The target is a DUF5655 domain-containing protein from Desulfovibrio, and the sequence used here may be just one domain of it. Its site is a face of beta strands and neighbouring loops, with a mixture of acidic, basic and hydrophobic side chains.

Target sequence: MNNSQQEFEAFLQAWEEDQLKLKPYCLKLYETLKQNQQIIFDYKARPNVSYSLRASFTQAKGKFSSRPLFVLLDIIDDEPESRWLSVCFYADMINDQDELGDFVPKGLLGEDALCFNLDEENANLLEYVVKRLNEAINNAK

The binder is an antibody Fv, which starts as: VH: EVQLVESGGGLVQPGGSLRLSCAASGYTFRTYPMHWVRQAPGKGLEWVARVFPNSGKTSYNQKFKGRFTLSVDNSKNTAYLQMNSLRAEDTAVYYCARATLDWWGQGTLVTVSS VL: DIQMTQSPSSLSASVGDRVTITCRSSQSVDGIYGQDWLHWYQQKPGKAPKLLIYTVSKLESGVPSRFSGSGSGTDFTLTISSLQPEDFATYFCSQLFYNSATFGQGTKVEIK

Modelled complex:
Amino acid sequence: MNNSQQEFEAFLQAWEEDQLKLKPYCLKLYETLKQNQQIIFDYKARPNVSYSLRASFTQAKGKFSSRPLFVLLDIIDDEPESRWLSVCFYADMINDQDELGDFVPKGLLGEDALCFNLDEENANLLEYVVKRLNEAINNAK
Amino acid sequence: EVQLVESGGGLVQPGGSLRLSCAASGYTFRTYPMHWVRQAPGKGLEWVARVFPNSGKTSYNQKFKGRFTLSVDNSKNTAYLQMNSLRAEDTAVYYCARATLDWWGQGTLVTVSS
Amino acid sequence: DIQMTQSPSSLSASVGDRVTITCRSSQSVDGIYGQDWLHWYQQKPGKAPKLLIYTVSKLESGVPSRFSGSGSGTDFTLTISSLQPEDFATYFCSQLFYNSATFGQGTKVEIK
């Protein structure tokens, strides 16, 4: 576990339950990523703005291997006590069949993105995003 | 061809309200985020708000929180900016701009004066 | 909130000059969603802004190659390698962030 991942886990430990109660959603997504030992993390904290976790593979070989990440998990912190999540994928890395994502042209390192906002309790949306996350994990290898 | 057409600007007294419209054509409106950006006479650009039309989710410049409301009607390919409690400093040209601010309308002038 | 400070506020230059405009963010923008949406715009009087450079360094279609962008972290630069008569305008940087967007205050490029 590198310094960046240790810092993110320290952030999670320090995250007290707030009004939106979305920490369990963040934990579910992070634990999904951690199940694969070849995934490495790059974490950047920007207090009062966002806390960003990038995931990538150490030895990616597929058609997406030139990308520096395959998913961005962003904890948005622009309003006190009300942290929420954006989960951003490259648009061509997942199949958003139900059209639940927001398309963000050129929004992920200059390439088109599909982003999912987890800003309220919505277990169905979390389940859908976890499926997209597993799809991205499989495509990024 | 992408077209964004703002309307609804005009002269309004302080404390008044105005609703601006941004009618979009030439692309799939529901897919792309829409922004409002304003520019006071002789001044720089100021971001006002953004909506994702697919989800309806909005974000606002905190300066305008509580006074301005951004909404969409996907059936009309139109975004709306409801502006309440207008002040003289809200006098500006208001632009709508698509996506990564890569396409802009021509703007509509709002003048807040007694 | 991320603030963008643009420098200089204005400059005077002659046709053929190399012009450099900078944009500085109040926090590092590397590695997060929306950071790479650092864009440069040209605006002429009475007109809407026109996109020149997107994603720090990528040239928008139809924009002359004398325009270039660079930078990372907190510091970003627009360069005009050989100023032309049509380049006298006001230039803005913008940062689109996940839940917000911000603009530099603008740089007016005037004829010397």

Numbering runs sequentially along each chain, not by an antibody convention. All structures and effects on binding described here are computed predictions, and none has been measured in a laboratory. Each mutant is made from the best design so far and compared with it.

## Heavy-chain Asn54 to Leu

Mutating heavy-chain asparagine 54 to leucine, in CDR-H2, leaves the modelled interface about as good as before. The asparagine hydrogen-bonds to the backbone of target Glu99 and Gly101. Leucine has no polar group for this and rests against Glu99 instead, which may offset the loss. Asparagine stays.

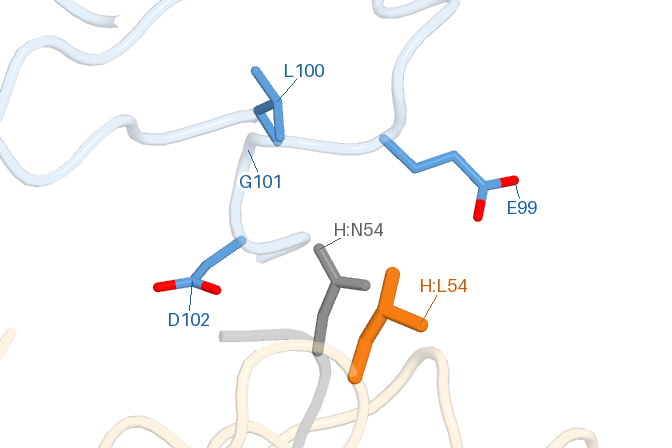
Heavy-chain asparagine 54 to leucine beside target Glu99, Gly101 and Asp102, with the old side chain gray, the new one orange and target residues blue. Each close-up shows one of several predicted models, with close polar atoms joined by dashes; only those that persist from model to model count as bonds in the text.

## Heavy-chain Thr31 to Ile

With heavy-chain threonine 31 to isoleucine, in CDR-H1, the modelled interface improves. Threonine touches target Phe103, whereas isoleucine lies against both Phe103 and Glu99, and its backbone hydrogen-bonds to that of Phe103. The larger nonpolar side chain plausibly seats the loop better along this strand.

The binder also shifts, so the benefit may not be purely local. Among other changes, heavy-chain Lys57 gains a salt bridge to target Glu120, while light-chain Asp30 loses a backbone hydrogen bond to target Arg46. Ile31 is carried forward.

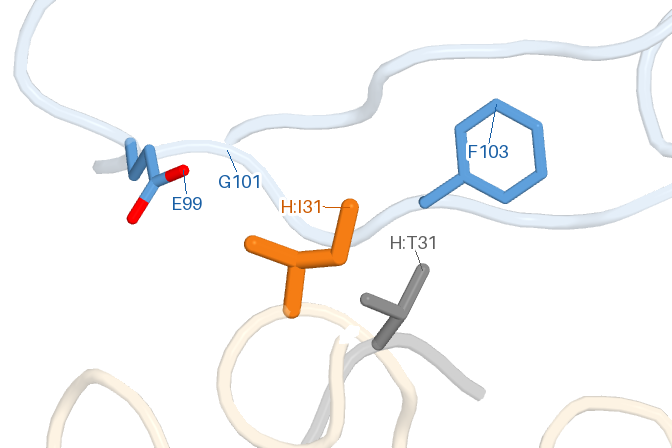
Heavy-chain threonine 31 to isoleucine, with target Glu99, Gly101 and Phe103.

## Heavy-chain Asn54 to Asp

The predicted effect of heavy-chain asparagine 54 to aspartate is strongly negative. An amide that hydrogen-bonds to the backbone of target Glu99 becomes a carboxylate close to that residue's own negative charge. The shape hardly changes, so repulsion is the likely cause, especially as neutral leucine is tolerated without the bond. Heavy-chain Ile31 also loses touch with Glu99. The mutation is dropped.

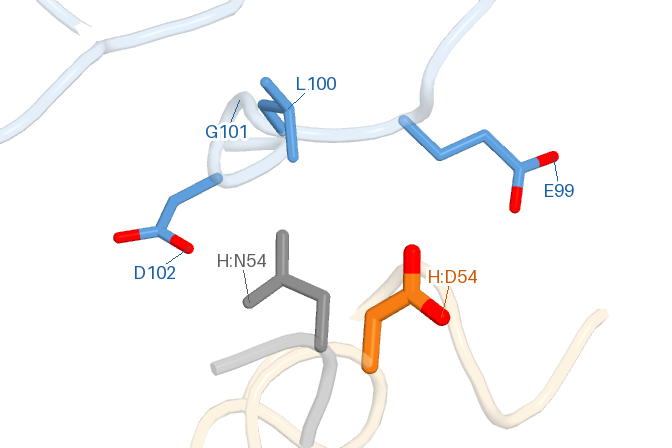
Heavy-chain asparagine 54 to aspartate, near target Glu99, Gly101 and Asp102.

## Heavy-chain Tyr32 to Asn

Changing heavy-chain tyrosine 32 to asparagine, in CDR-H1, makes the modelled interface deteriorate. The tyrosine spans target Phe103 and Pro105, but asparagine reaches only Phe103. A short, polar side chain probably covers this nonpolar patch less well. Light-chain Gln35 also loses its hydrogen bond to target Ser86. Tyrosine is retained.

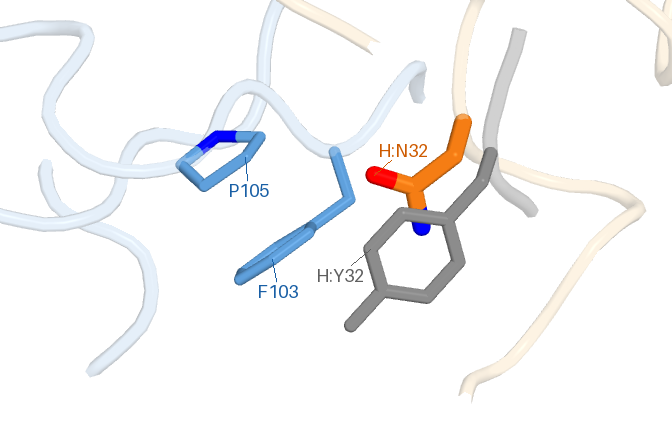
Heavy-chain tyrosine 32 to asparagine, with target Phe103 and Pro105.

## Heavy-chain Tyr32 to Met

For heavy-chain tyrosine 32 to methionine, the predicted effect is neutral. Like tyrosine, methionine contacts both target Phe103 and Pro105, while some contacts elsewhere are exchanged. Taken with the asparagine result, this suggests that reach and nonpolar surface matter more here than an aromatic ring. The best design so far is unchanged.

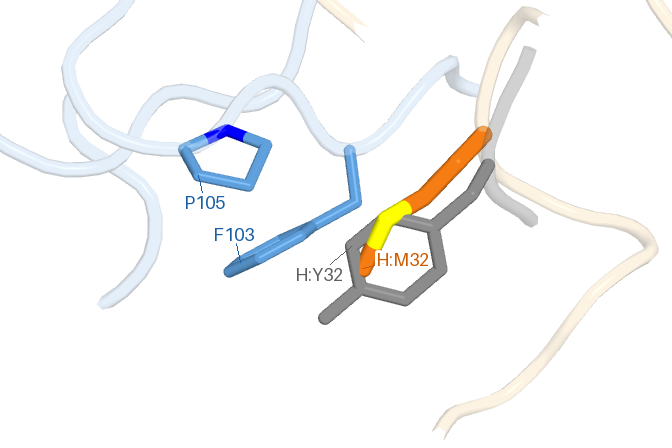
Heavy-chain tyrosine 32 to methionine, with target Phe103 and Pro105.

## Light-chain Tyr98 to Phe

The modelled interface deteriorates sharply on mutating light-chain tyrosine 98 to phenylalanine, in CDR-L3. Tyrosine hydrogen-bonds to target Asp74 and nestles against Asp74, Ile76, Trp84 and Ser86. Phenylalanine contacts only target Ser86 and Cys115, and the binder moves. The two side chains differ only by a hydroxyl, so its bond to Asp74 probably holds the ring in place. The mutant is set aside.

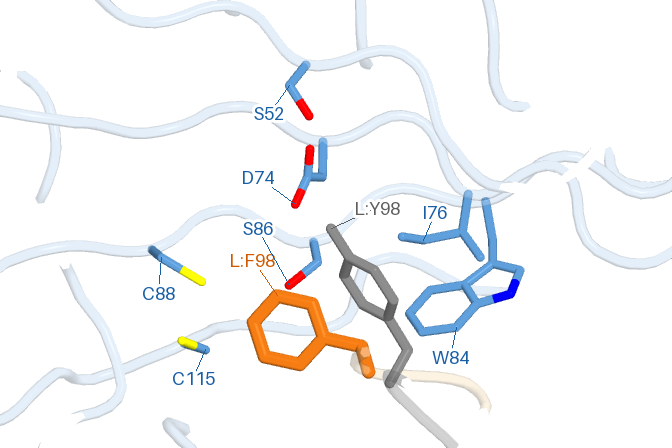
Light-chain tyrosine 98 to phenylalanine, among target Asp74, Ile76, Trp84, Ser86 and Cys115.

## Light-chain Phe97 to Gly

Light-chain phenylalanine 97 to glycine, also in CDR-L3, has a negative predicted effect. The ring sits against target Val49, whereas glycine makes no lasting contact. Lost hydrophobic packing and a more flexible loop could both contribute. New contacts elsewhere, including a hydrogen bond from light-chain Asn99 to target Asp78, apparently fail to compensate. Phenylalanine stays.

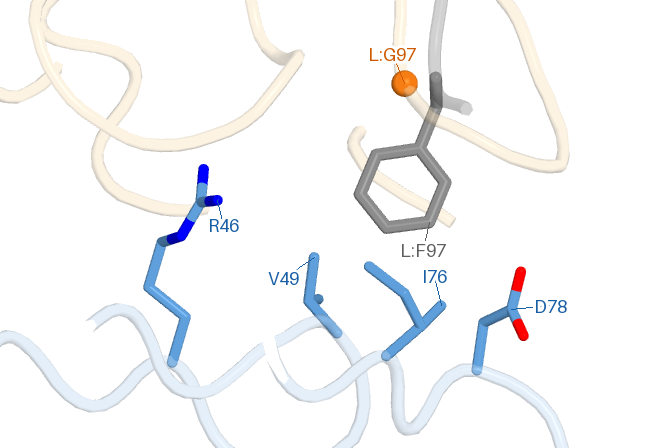
Light-chain phenylalanine 97 to glycine, near target Val49, Ile76 and Asp78.

## Light-chain Tyr33 to Phe

Mutating light-chain tyrosine 33 to phenylalanine, in CDR-L1, has little predicted effect. The side-chain hydrogen bond to target Asp42 and the backbone one to target Ser52 disappear, but the ring still lies against target Lys44 and Arg54 and also touches Ser52. Unlike the hydroxyl of light-chain Tyr98, this one seems dispensable. With no gain, the mutation is not kept.

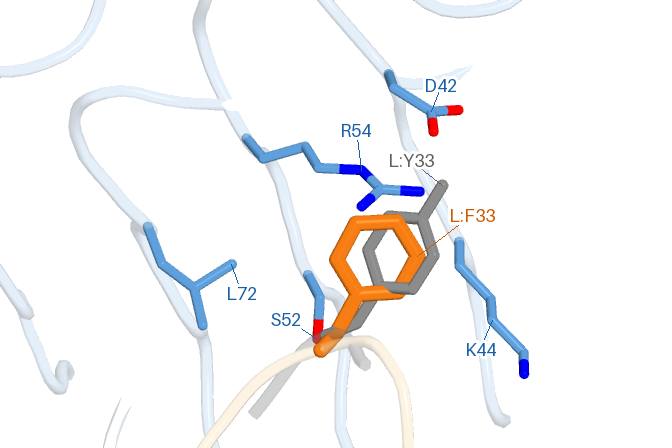
Light-chain tyrosine 33 to phenylalanine, with target Asp42, Lys44, Ser52 and Arg54.

## Light-chain Ile32 to Met

The predicted effect of light-chain isoleucine 32 to methionine, in CDR-L1, is positive. Isoleucine only grazes target Arg54 and Leu109. Methionine settles against Leu109, and its backbone hydrogen-bonds to Arg54. A longer, unbranched side chain may reach the leucine more easily while letting the backbone approach. Light-chain Asn99 also gains contact with target Trp84. Met32 joins heavy-chain Ile31 in the best design so far.

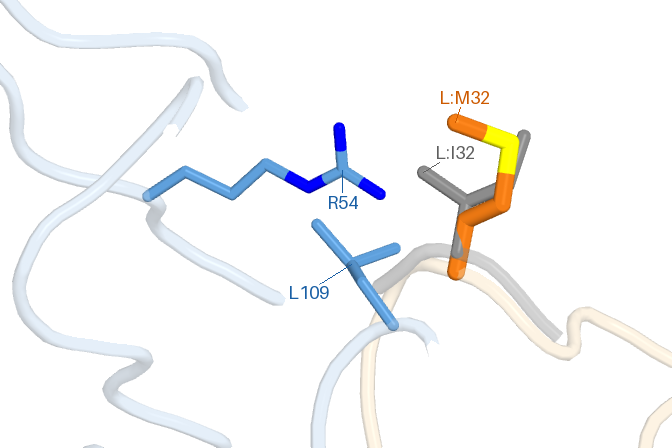
Light-chain isoleucine 32 to methionine, with target Arg54 and Leu109.

## Heavy-chain Asn54 to Thr

With heavy-chain asparagine 54 to threonine, the modelled interface holds steady. Hydrogen bonds to the backbone of target Glu99 and Gly101 give way to simple contact with Glu99, as with leucine. Both uncharged replacements are tolerated, which supports charge as the reason aspartate is not. Asparagine remains.

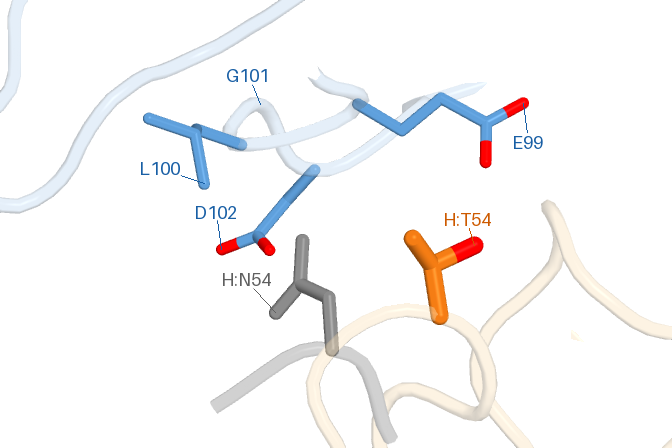
Heavy-chain asparagine 54 to threonine, beside target Glu99, Gly101 and Asp102.

## Light-chain Phe97 to Met

Changing light-chain phenylalanine 97 to methionine has a strongly negative predicted effect. In the best design so far, the ring contacts target Val49, Ile76 and Asp78. Methionine, like glycine, finds no stable contact, and light-chain Met32 comes away from target Leu109. Hydrophobicity alone thus seems insufficient, and the ring's flat, rigid shape may be what fits. The mutation is discarded.

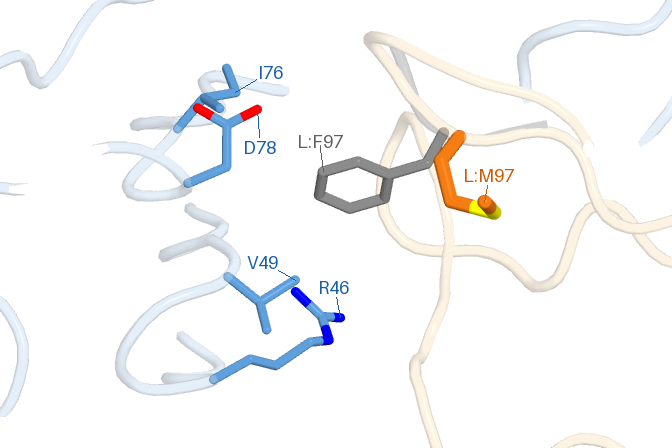
Light-chain phenylalanine 97 to methionine, near target Val49, Ile76 and Asp78.

## Light-chain Tyr54 to Arg

On mutating light-chain tyrosine 54 to arginine, in CDR-L2, the modelled interface deteriorates greatly. Tyrosine lies against target Lys106, whereas arginine puts a positive charge beside that lysine and probably repels it. The binder shifts, and heavy-chain Ile31 loses its backbone hydrogen bond to target Phe103. Tyrosine is kept.

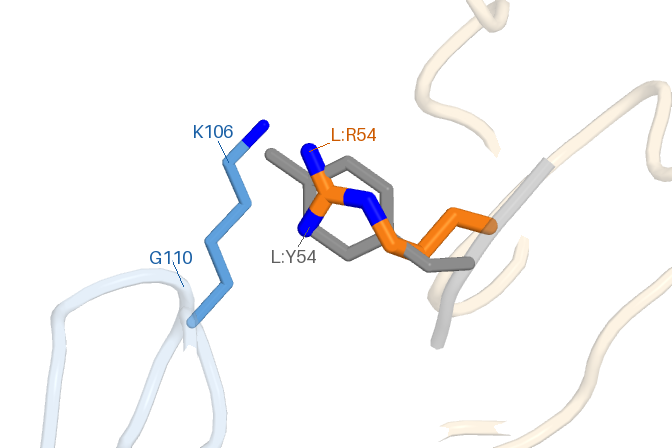
Light-chain tyrosine 54 to arginine, with target Lys106 and Gly110.

## Light-chain Glu60 to Tyr

Light-chain glutamate 60 to tyrosine, a framework mutation, has a large negative predicted effect. Glutamate forms a salt bridge with target Lys106, while tyrosine makes no persistent contact with the target. The binder moves, and light-chain Met32 separates from target Leu109. This charge pair appears to help position the antibody even though it lies outside the CDRs. Glutamate stays.

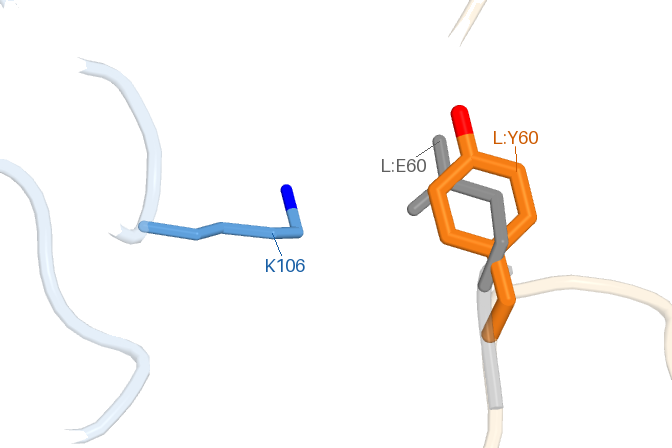
Light-chain glutamate 60 to tyrosine, with target Lys106.

## Light-chain Tyr54 to Asp

With light-chain tyrosine 54 to aspartate, the modelled interface deteriorates severely. Packing against target Lys106 is replaced by a salt bridge to it, which by itself does not explain the outcome. The binder again shifts, losing contacts from CDR-L1 to target Val49, Leu109 and Asp42. Since either charge fares badly here, the ring's packing is probably what counts. The mutant is not carried forward.

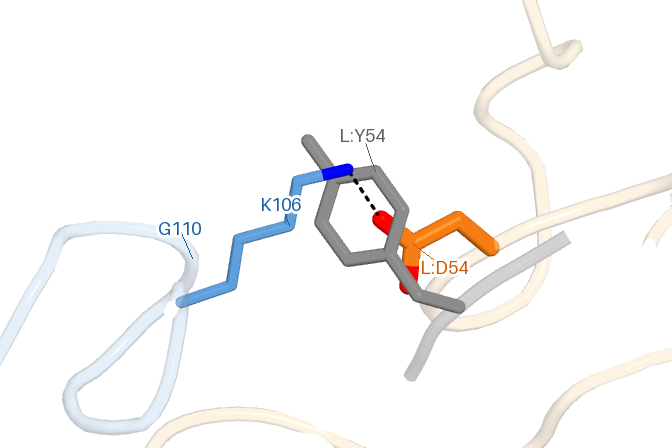
Light-chain tyrosine 54 to aspartate, with target Lys106 and Gly110.

## Light-chain Gly34 to Asp

Mutating light-chain glycine 34 to aspartate, in CDR-L1, improves the modelled interface greatly. Glycine merely brushes target Leu72 and Asp74. Aspartate forms salt bridges with target Arg46 and Arg54, contacts Ser52 and hydrogen-bonds to Arg54 through its backbone. Its negative charge plausibly anchors the loop to this basic patch.

Nearby, the backbones of light-chain Asp30, Gly31 and Tyr33 gain hydrogen bonds to target Arg46, Ser50 and Asp74, respectively. Some contacts are lost, including that of heavy-chain Tyr32 with target Pro105. Asp34 is kept.

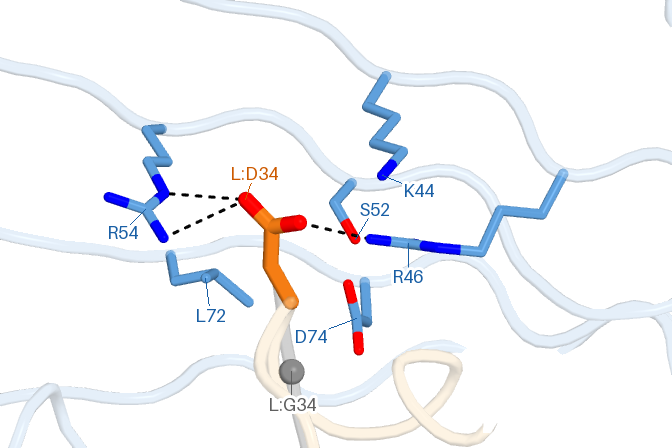
Light-chain glycine 34 to aspartate, among target Arg46, Ser52, Arg54, Leu72 and Asp74.

## The final design and what the predictions favor

The best design overall combines heavy-chain Ile31 with light-chain Met32 and Asp34. Its modelled interface is far better than the starting one and is predicted with confidence, although Met32 no longer makes a steady contact in it.

Final sequences: VH: EVQLVESGGGLVQPGGSLRLSCAASGYTFRIYPMHWVRQAPGKGLEWVARVFPNSGKTSYNQKFKGRFTLSVDNSKNTAYLQMNSLRAEDTAVYYCARATLDWWGQGTLVTVSS VL: DIQMTQSPSSLSASVGDRVTITCRSSQSVDGMYDQDWLHWYQQKPGKAPKLLIYTVSKLESGVPSRFSGSGSGTDFTLTISSLQPEDFATYFCSQLFYNSATFGQGTKVEIK

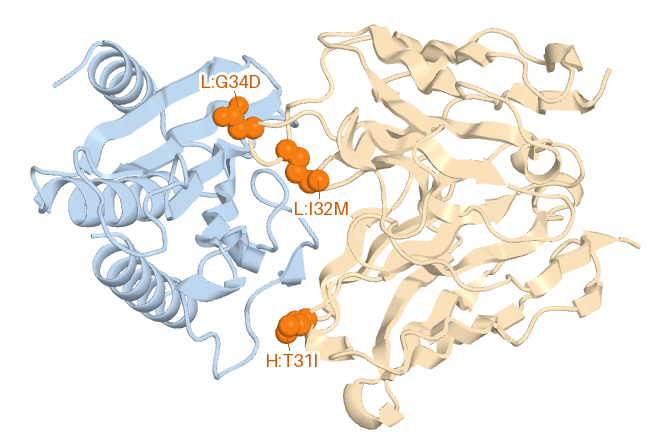
The final complex, with the target pale blue, the binder pale orange and the side chains that differ from the start as orange spheres.

The predictions favor acidic residues facing the target's basic ones: light-chain Asp34 at target Arg46 and Arg54, and light-chain Glu60 at target Lys106. They also favor aromatic side chains at particular light-chain positions. Tyr98 supplies a hydroxyl for target Asp74 and a ring for Ile76 and Trp84, Phe97 covers target Val49 and Ile76, and Tyr54 rests against target Lys106. Light-chain position 33 accepts either tyrosine or phenylalanine, at least before its neighbours are mutated.

On the heavy chain, the predictions favor isoleucine at position 31 and a large, mostly nonpolar side chain at 32, both against target Phe103, along with an uncharged residue at 54. The changes to avoid are a negative charge beside target Glu99, a charge of either sign in place of light-chain Tyr54, and removal of the light chain's Glu60 carboxylate, Phe97 ring or Tyr98 hydroxyl.